# Reshaping an antibody Fv against an ABM domain protein

The starting design is an antibody Fv that sits across helices and strands of an ABM domain-containing protein from the Terrabacteria group.

Target: MYGTVARIRPKPGQEKAIVALQEEWSKTRKPKAKGAIAGYLYKLDKKPDEMVLVAVFQDKKTYMANADDPEQDRWYRRFRALLQADPVWEDGEVIAGG

Starting design: VH: QVQLQQSGAELVRPGTSVKISCKASGYDLSYFFVGWVKQRPGHGLEWIGDIDPASGDTNYNEKFKGKATLTADTSSSTAYMQLSSLTSEDSAVYFCATRRYRKRYWGQGTTLTVSS VL: DIQMTQSSSSFSVSLGDRTTITCKASEDVSIYLAWFQQKPGNAPRLLISGASNRQTGVPSRFSGSGSGKDYTLSITSLQTEDVATYYCQQYYNDVLTFGGGTKLEIK

Computed backbone of the complex, before any changes:
């Protein structure tokens, strides 16, 4: 399994919109994104103006294929419009889990 | 892969305007933001602004408001930067660059010389 | 605007040595910090994002660290191809700013 842990900085007042857009991804993009396993959005206790986005794919190949998909780019542009900065991406292999 | 091809070098007189182009190939320009950067000898890199070609929304460095105007034409896959009221301080190399989802691409640079 | 300061404009370093380039922000940029390499006649190349995340194809001798206002780029085992100017950039908000650059030369 392979994926990302990304730090994001939403625009003020956009928490509900970001949640809705992530839920839309899960309903409409995830069934078409080969190898997509899980997505989580964390609200940070100590940094309430930041969130963490976790995405997990079957392998690096399927992760990179989604990153190169024009439909992911269309979704991402809408997501990026709700942010006040580009995300900090931490890509990596899942080496253990439950 | 995405390539960004900028228009050629410009030699212009003070007080005029110039329009520098940045043509994307290999992908649709409407899927990524286009930023512009100025580089003068001895002054390093300065961010000018960026544009979302799909919406036309722009974001400028305050220093360049009134100097630079960013536009884009998605049908020709080309972003533009117009510089107005040119002075010798505008002599520089100008780069366009993309901010796609995870990938960055840069144009080759356009040299602008403002000379009397 | 958030000002970015690179205190050294140039270094001369021997091949195989380690060097450290520093960058200070006027405000906390919370690891929203990138390092670029630029060689004469070329566009800048992104080396590091998120203060420490080395980009694909960047040699492991490059590393970044720091938090808050203070950030460093470390180059170990310096090679001839590492001769370049290095810029930090904050991207904490949509108003992007660069450091003044640090030129790295071989003794």

Numbering is sequential along each chain; binder residues are marked VH or VL, and unmarked residues are the target's. VH meets a charged helical face around D73 and R77, and its third loop reaches W89. VL covers R9 and the stretch from Q84 to E90. All structures and outcomes here are computed predictions, not laboratory measurements.

## 1. VH S30Y and VH Y101W

Problem: VH S30 grazes R77, while VH Y101 rests against A67, Q72, Y76 and W89. What do larger side chains do?

Solution: The mutant scores level with the start, which remains the baseline. VH Y30 engages R77, but VH W101 loses A67 and W89, so gains and losses may cancel.

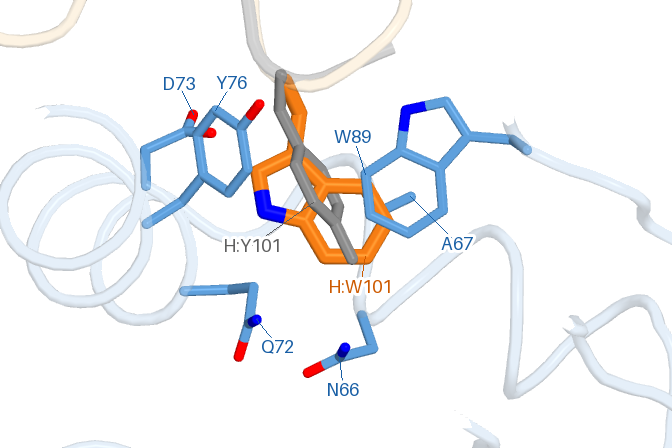
VH Y101W near A67, Y76 and W89, with the old side chain gray, the new orange and target residues blue. In every panel, a dashed line is a polar contact in that particular model; some don't hold up in repeat predictions, and the text doesn't count them.

## 2. VL N53I and VL Y91F

Problem: VL N53 hydrogen-bonds to E90 and the W89 backbone; VL Y91 lies against D86 and V88. What happens without their polar groups?

Solution: This mutant scores above the baseline and replaces it. VL I53 leans on E90, and VL F91 keeps both neighbours. Nonpolar surfaces may be cheaper to bury here, though neither change is tested alone.

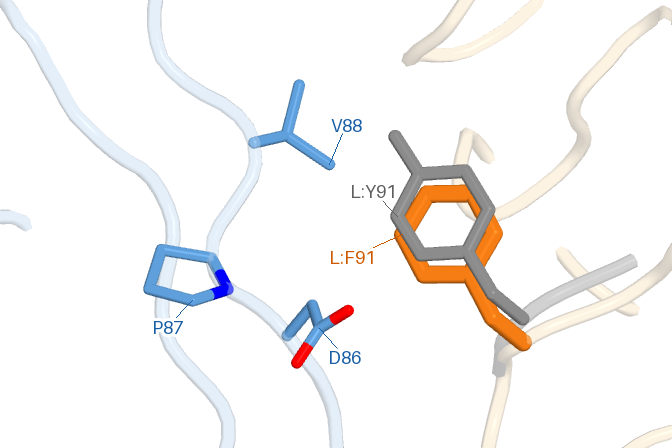
VL Y91F beside D86, P87 and V88.

## 3. VL Y32L and VL Y92E

Problem: VL Y32 touches R9 and V88 and hydrogen-bonds to E50; VL Y92 lies along R9 and hydrogen-bonds to it. Can leucine and glutamate substitute?

Solution: The pair scores far below the baseline and is dropped. VL E92 forms a salt bridge with R9, but VL L32 only skims the surface, and VL I31 loses R7 and V88. A charge pair apparently cannot replace the rings' packing.

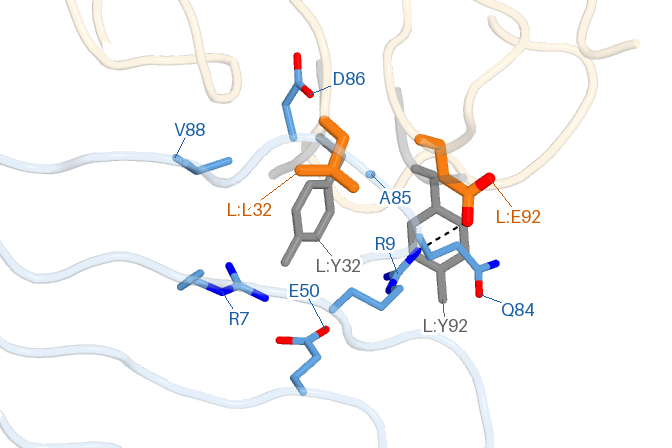
VL Y32L and VL Y92E around R9, E50 and V88.

## 4. VL Y32A and VL G50W

Problem: VL Y32 contacts R9, E50 and V88, while VL G50 just reaches V88. Can bulk move between these positions?

Solution: The result scores far below the baseline, which stays. No reliable pose emerges, so contacts cannot explain it. Lost ring packing or crowding by tryptophan could be responsible.

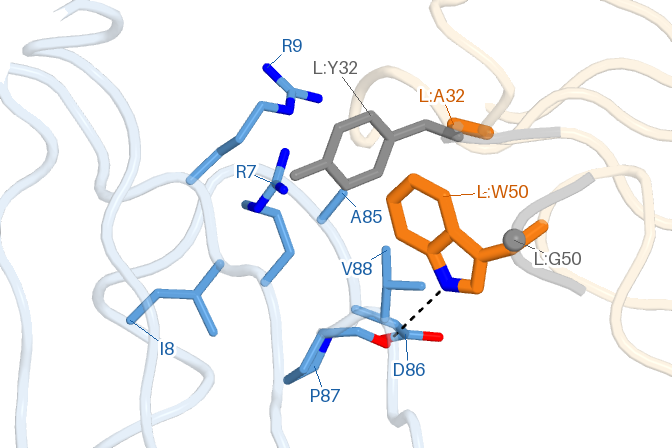
VL Y32A and VL G50W with R7, R9 and V88.

## 5. VH S30E and VL Y32F

Problem: VH S30 brushes R77, and VL Y32 hydrogen-bonds to E50 beside R9 and V88. What follows from adding an acid and removing a hydroxyl?

Solution: Scoring above the baseline, both changes carry forward. VL F32 nestles against R7, I8, R9, A85 and V88, while VL S30 bonds to E50. VH E30 makes a backbone hydrogen bond to R77. A snugger ring or an acid near arginine may help; the credit cannot be divided.

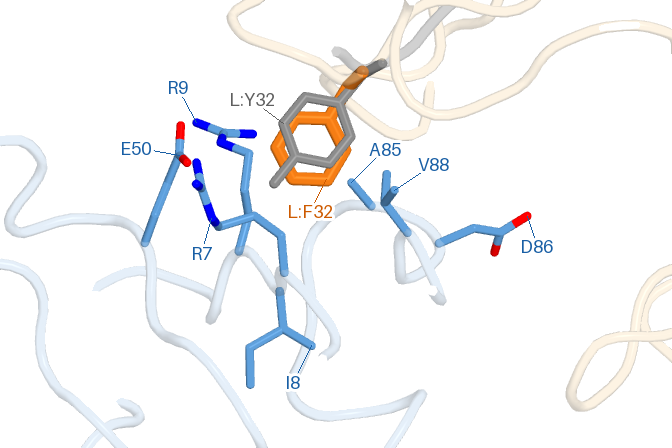
VL Y32F among R7, I8, R9, A85 and V88.

## 6. VH A54G and VH K103G

Problem: VH A54 now only grazes R77, and VH K103 forms a salt bridge with D68. Do these side chains matter?

Solution: The mutant scores about the same, so the baseline stands. VH G54 still grazes R77, and the D68 bridge disappears. New contacts from VH F32 to D73 and Y76 may compensate.

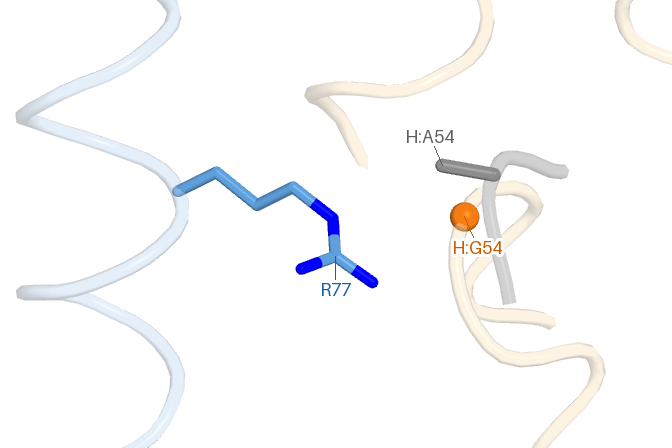
VH A54G next to R77.

## 7. VH R102E and VL F91L

Problem: VH R102 lies on W89 and pairs with D91; VL F91 meets D86 and V88. How do a reversed charge and a smaller side chain fare?

Solution: They score level and are not kept. VH E102 retains W89 but faces the like-charged D91, and VL L91 merely brushes A85. These contacts do not explain the tolerance.

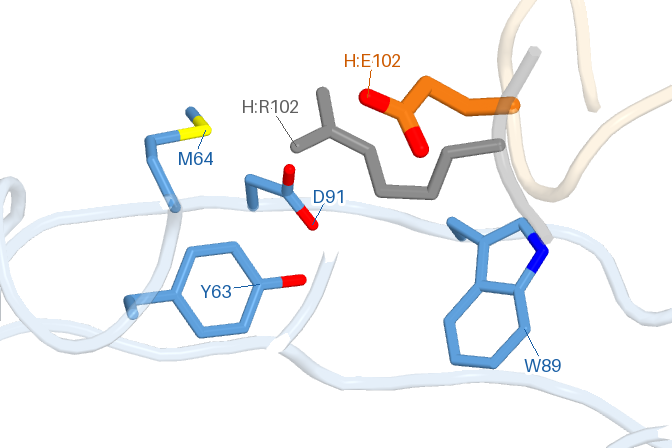
VH R102E near Y63, W89 and D91.

## 8. VH Y101N and VL G50V

Problem: VH Y101 sits against A67, Y76 and W89, and VL G50 skims V88. What if one shrinks and the other grows?

Solution: This mutant scores far below the baseline and is discarded. Its pose is too uncertain to read. Asparagine may underfill the aromatic site, or valine may not fit where glycine does.

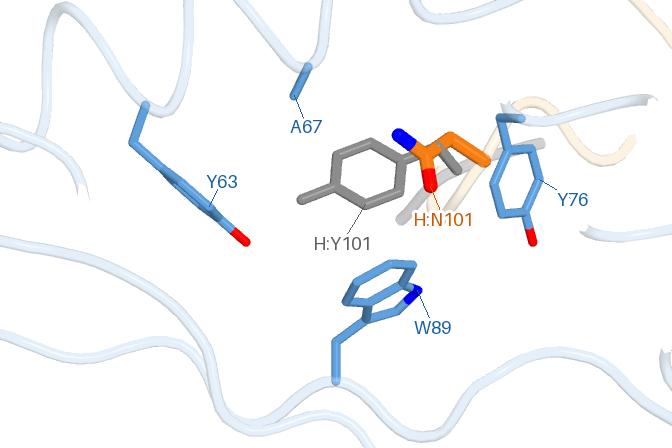
VH Y101N with Y63, A67, Y76 and W89.

## 9. VH R104K and VL N93T

Problem: VH R104 has no stable target contact in the baseline, and VL N93 lightly touches R9, Q84 and A85. What do similar residues do?

Solution: They score on a par with the baseline, which holds. VH K104 grazes D86, and VL T93 grazes R9 and Q84, suggesting that both positions are peripheral.

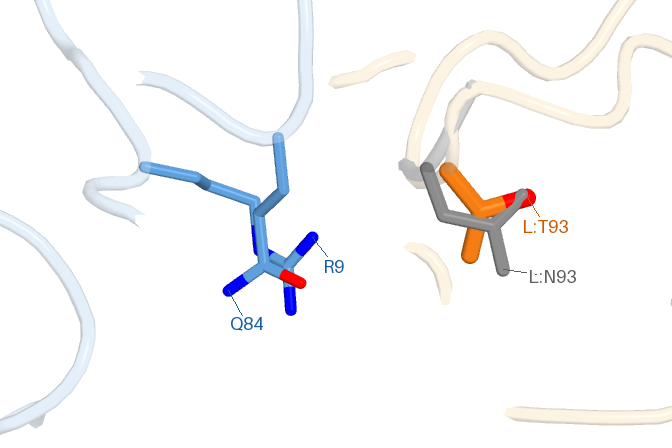
VL N93T beside R9 and Q84.

## 10. VL I31V and VL D94N

Problem: VL I31 rests on R7 and V88; VL D94 pairs with R80 and bonds to Q84 backbone to backbone. Do a methyl group and a charge count?

Solution: The mutant scores level and is set aside. VL V31 keeps both contacts, while VL N94 holds Q84 and hydrogen-bonds to R80, which probably substitutes for the salt bridge.

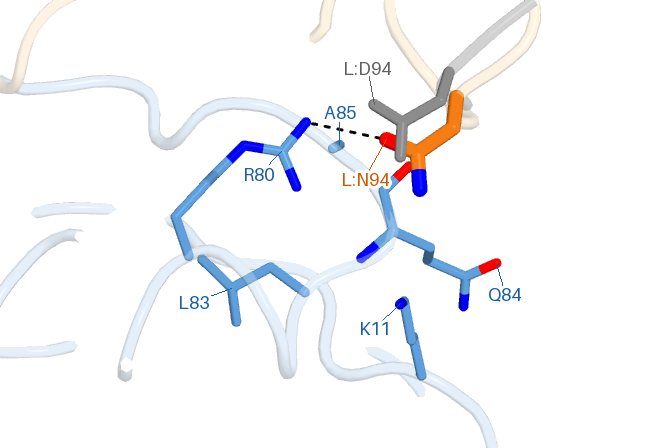
VL D94N near R80 and Q84.

## 11. VH R104K and VL I31V

Problem: VH R104 lacks a steady partner, while VL I31 meets R7 and V88. How do these changes combine?

Solution: Together they score much like the baseline, leaving it in place. VH K104 finds no lasting contact, and valine appears large enough to cover R7 and V88.

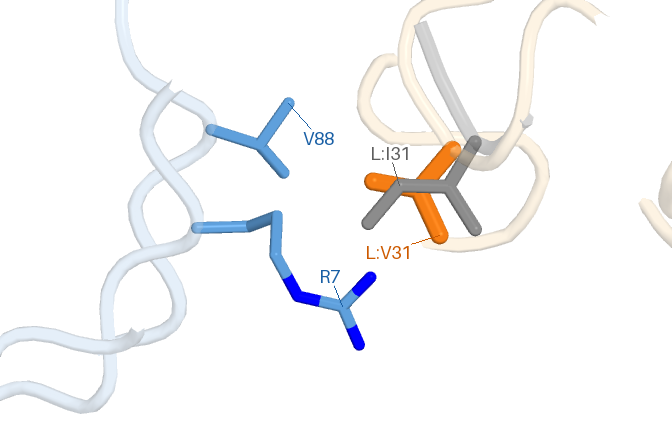
VL I31V with R7 and V88.

## 12. VL F91M and VL Y92F

Problem: VL F91 contacts D86 and V88; VL Y92 lies along R9 and hydrogen-bonds to R9 and D49. What do methionine and phenylalanine offer?

Solution: The pair scores about even and is not adopted. VL M91 makes only glancing contacts. VL F92 keeps its packing and backbone bond with R9, so the hydroxyl seems dispensable.

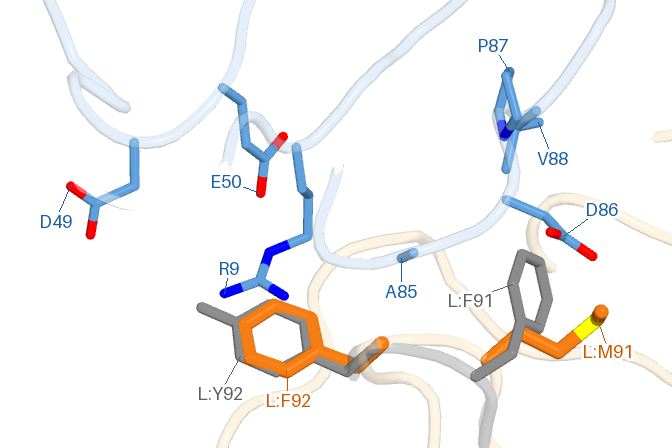
VL Y92F and VL F91M around R9, D49, D86 and V88.

## 13. VH Y27V and VH F32Y

Problem: VH Y27 touches and hydrogen-bonds to D73, and VH F32 brushes R77. How does this loop respond?

Solution: The mutant scores level; the baseline continues. Neither new residue contacts the target steadily, suggesting that the VH Y27 bond contributes little.

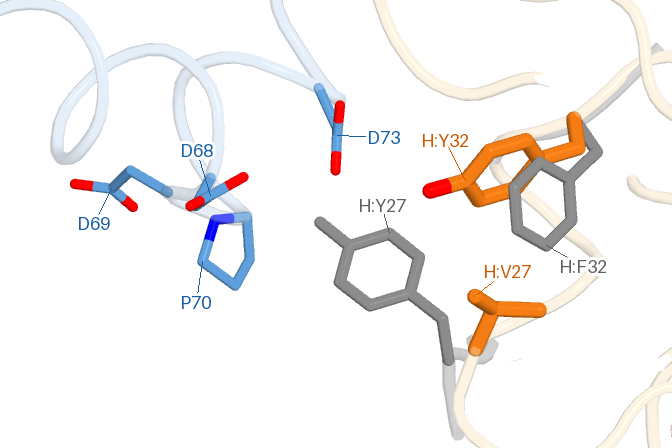
VH Y27V and VH F32Y with P70 and D73.

## 14. VL S30D and VL F32Y

Problem: VL S30 hydrogen-bonds to K47 and E50; VL F32 contacts R7, I8, R9, A85 and V88. What happens when tyrosine returns beside an acid?

Solution: It scores about the same, and the baseline is retained. VL Y32 regains E50 but loses R7, I8 and A85. VL D30 forms salt bridges with R7 and K47, perhaps offsetting those losses and its closeness to E50.

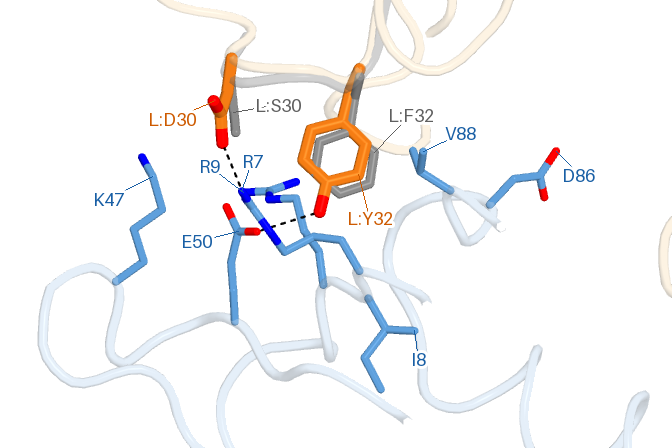
VL F32Y and VL S30D near R7, R9, K47 and E50.

## 15. VH Y31L and VL D94E

Problem: VH Y31 lies against D73 and R74, hydrogen-bonding to the latter; VL D94 holds R80 and Q84. Can leucine and a longer acid serve?

Solution: They score level with the baseline and are not carried forward. VH L31 still touches R74, and VL E94 keeps the R80 bridge while losing the Q84 backbone bond. The surviving contacts apparently suffice.

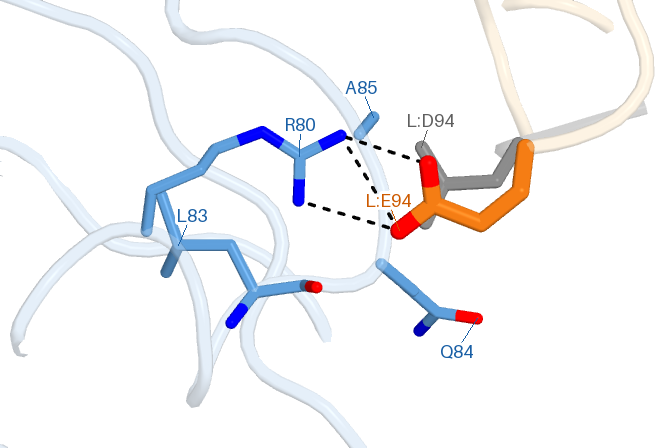
VL D94E beside R80 and Q84.

## What the target wants

The best design is mutant 5, carrying VH S30E, VL Y32F, VL N53I and VL Y91F. It scores far above the start, with a confidently predicted interface.

Final design: VH: QVQLQQSGAELVRPGTSVKISCKASGYDLEYFFVGWVKQRPGHGLEWIGDIDPASGDTNYNEKFKGKATLTADTSSSTAYMQLSSLTSEDSAVYFCATRRYRKRYWGQGTTLTVSS VL: DIQMTQSSSSFSVSLGDRTTITCKASEDVSIFLAWFQQKPGNAPRLLISGASIRQTGVPSRFSGSGSGKDYTLSITSLQTEDVATYYCQQFYNDVLTFGGGTKLEIK

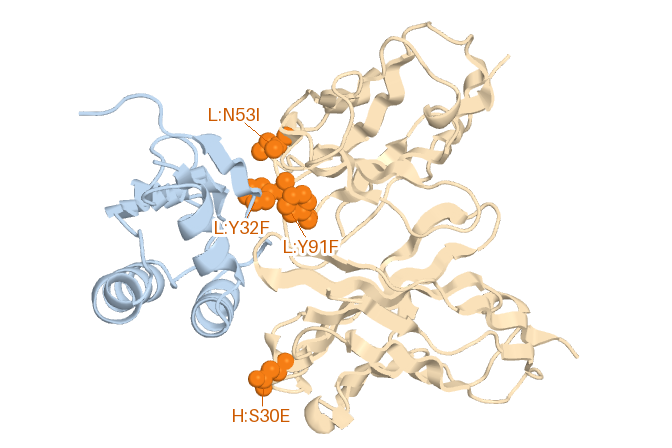
The final complex, with the target pale blue, the binder pale orange and side chains that differ from the start as orange spheres.

The predictions favor aromatic rings at the positions that appear to carry the interface: phenylalanine or tyrosine at VL 32 and VL 92 around R9, and tyrosine or tryptophan at VH 101 against Y76. They also favor VL I53 together with VL F91, and VH E30 together with VL F32, although VL 91 accepts leucine or methionine too.

The surrounding polar contacts look more forgiving: the salt bridges of VH R102, VH K103 and VL D94 can each go with little predicted cost.

The predictions argue against stripping the rings around R9, shrinking VH 101 or enlarging VL G50. Because these changes come in pairs, the warnings apply most firmly to the combinations tried.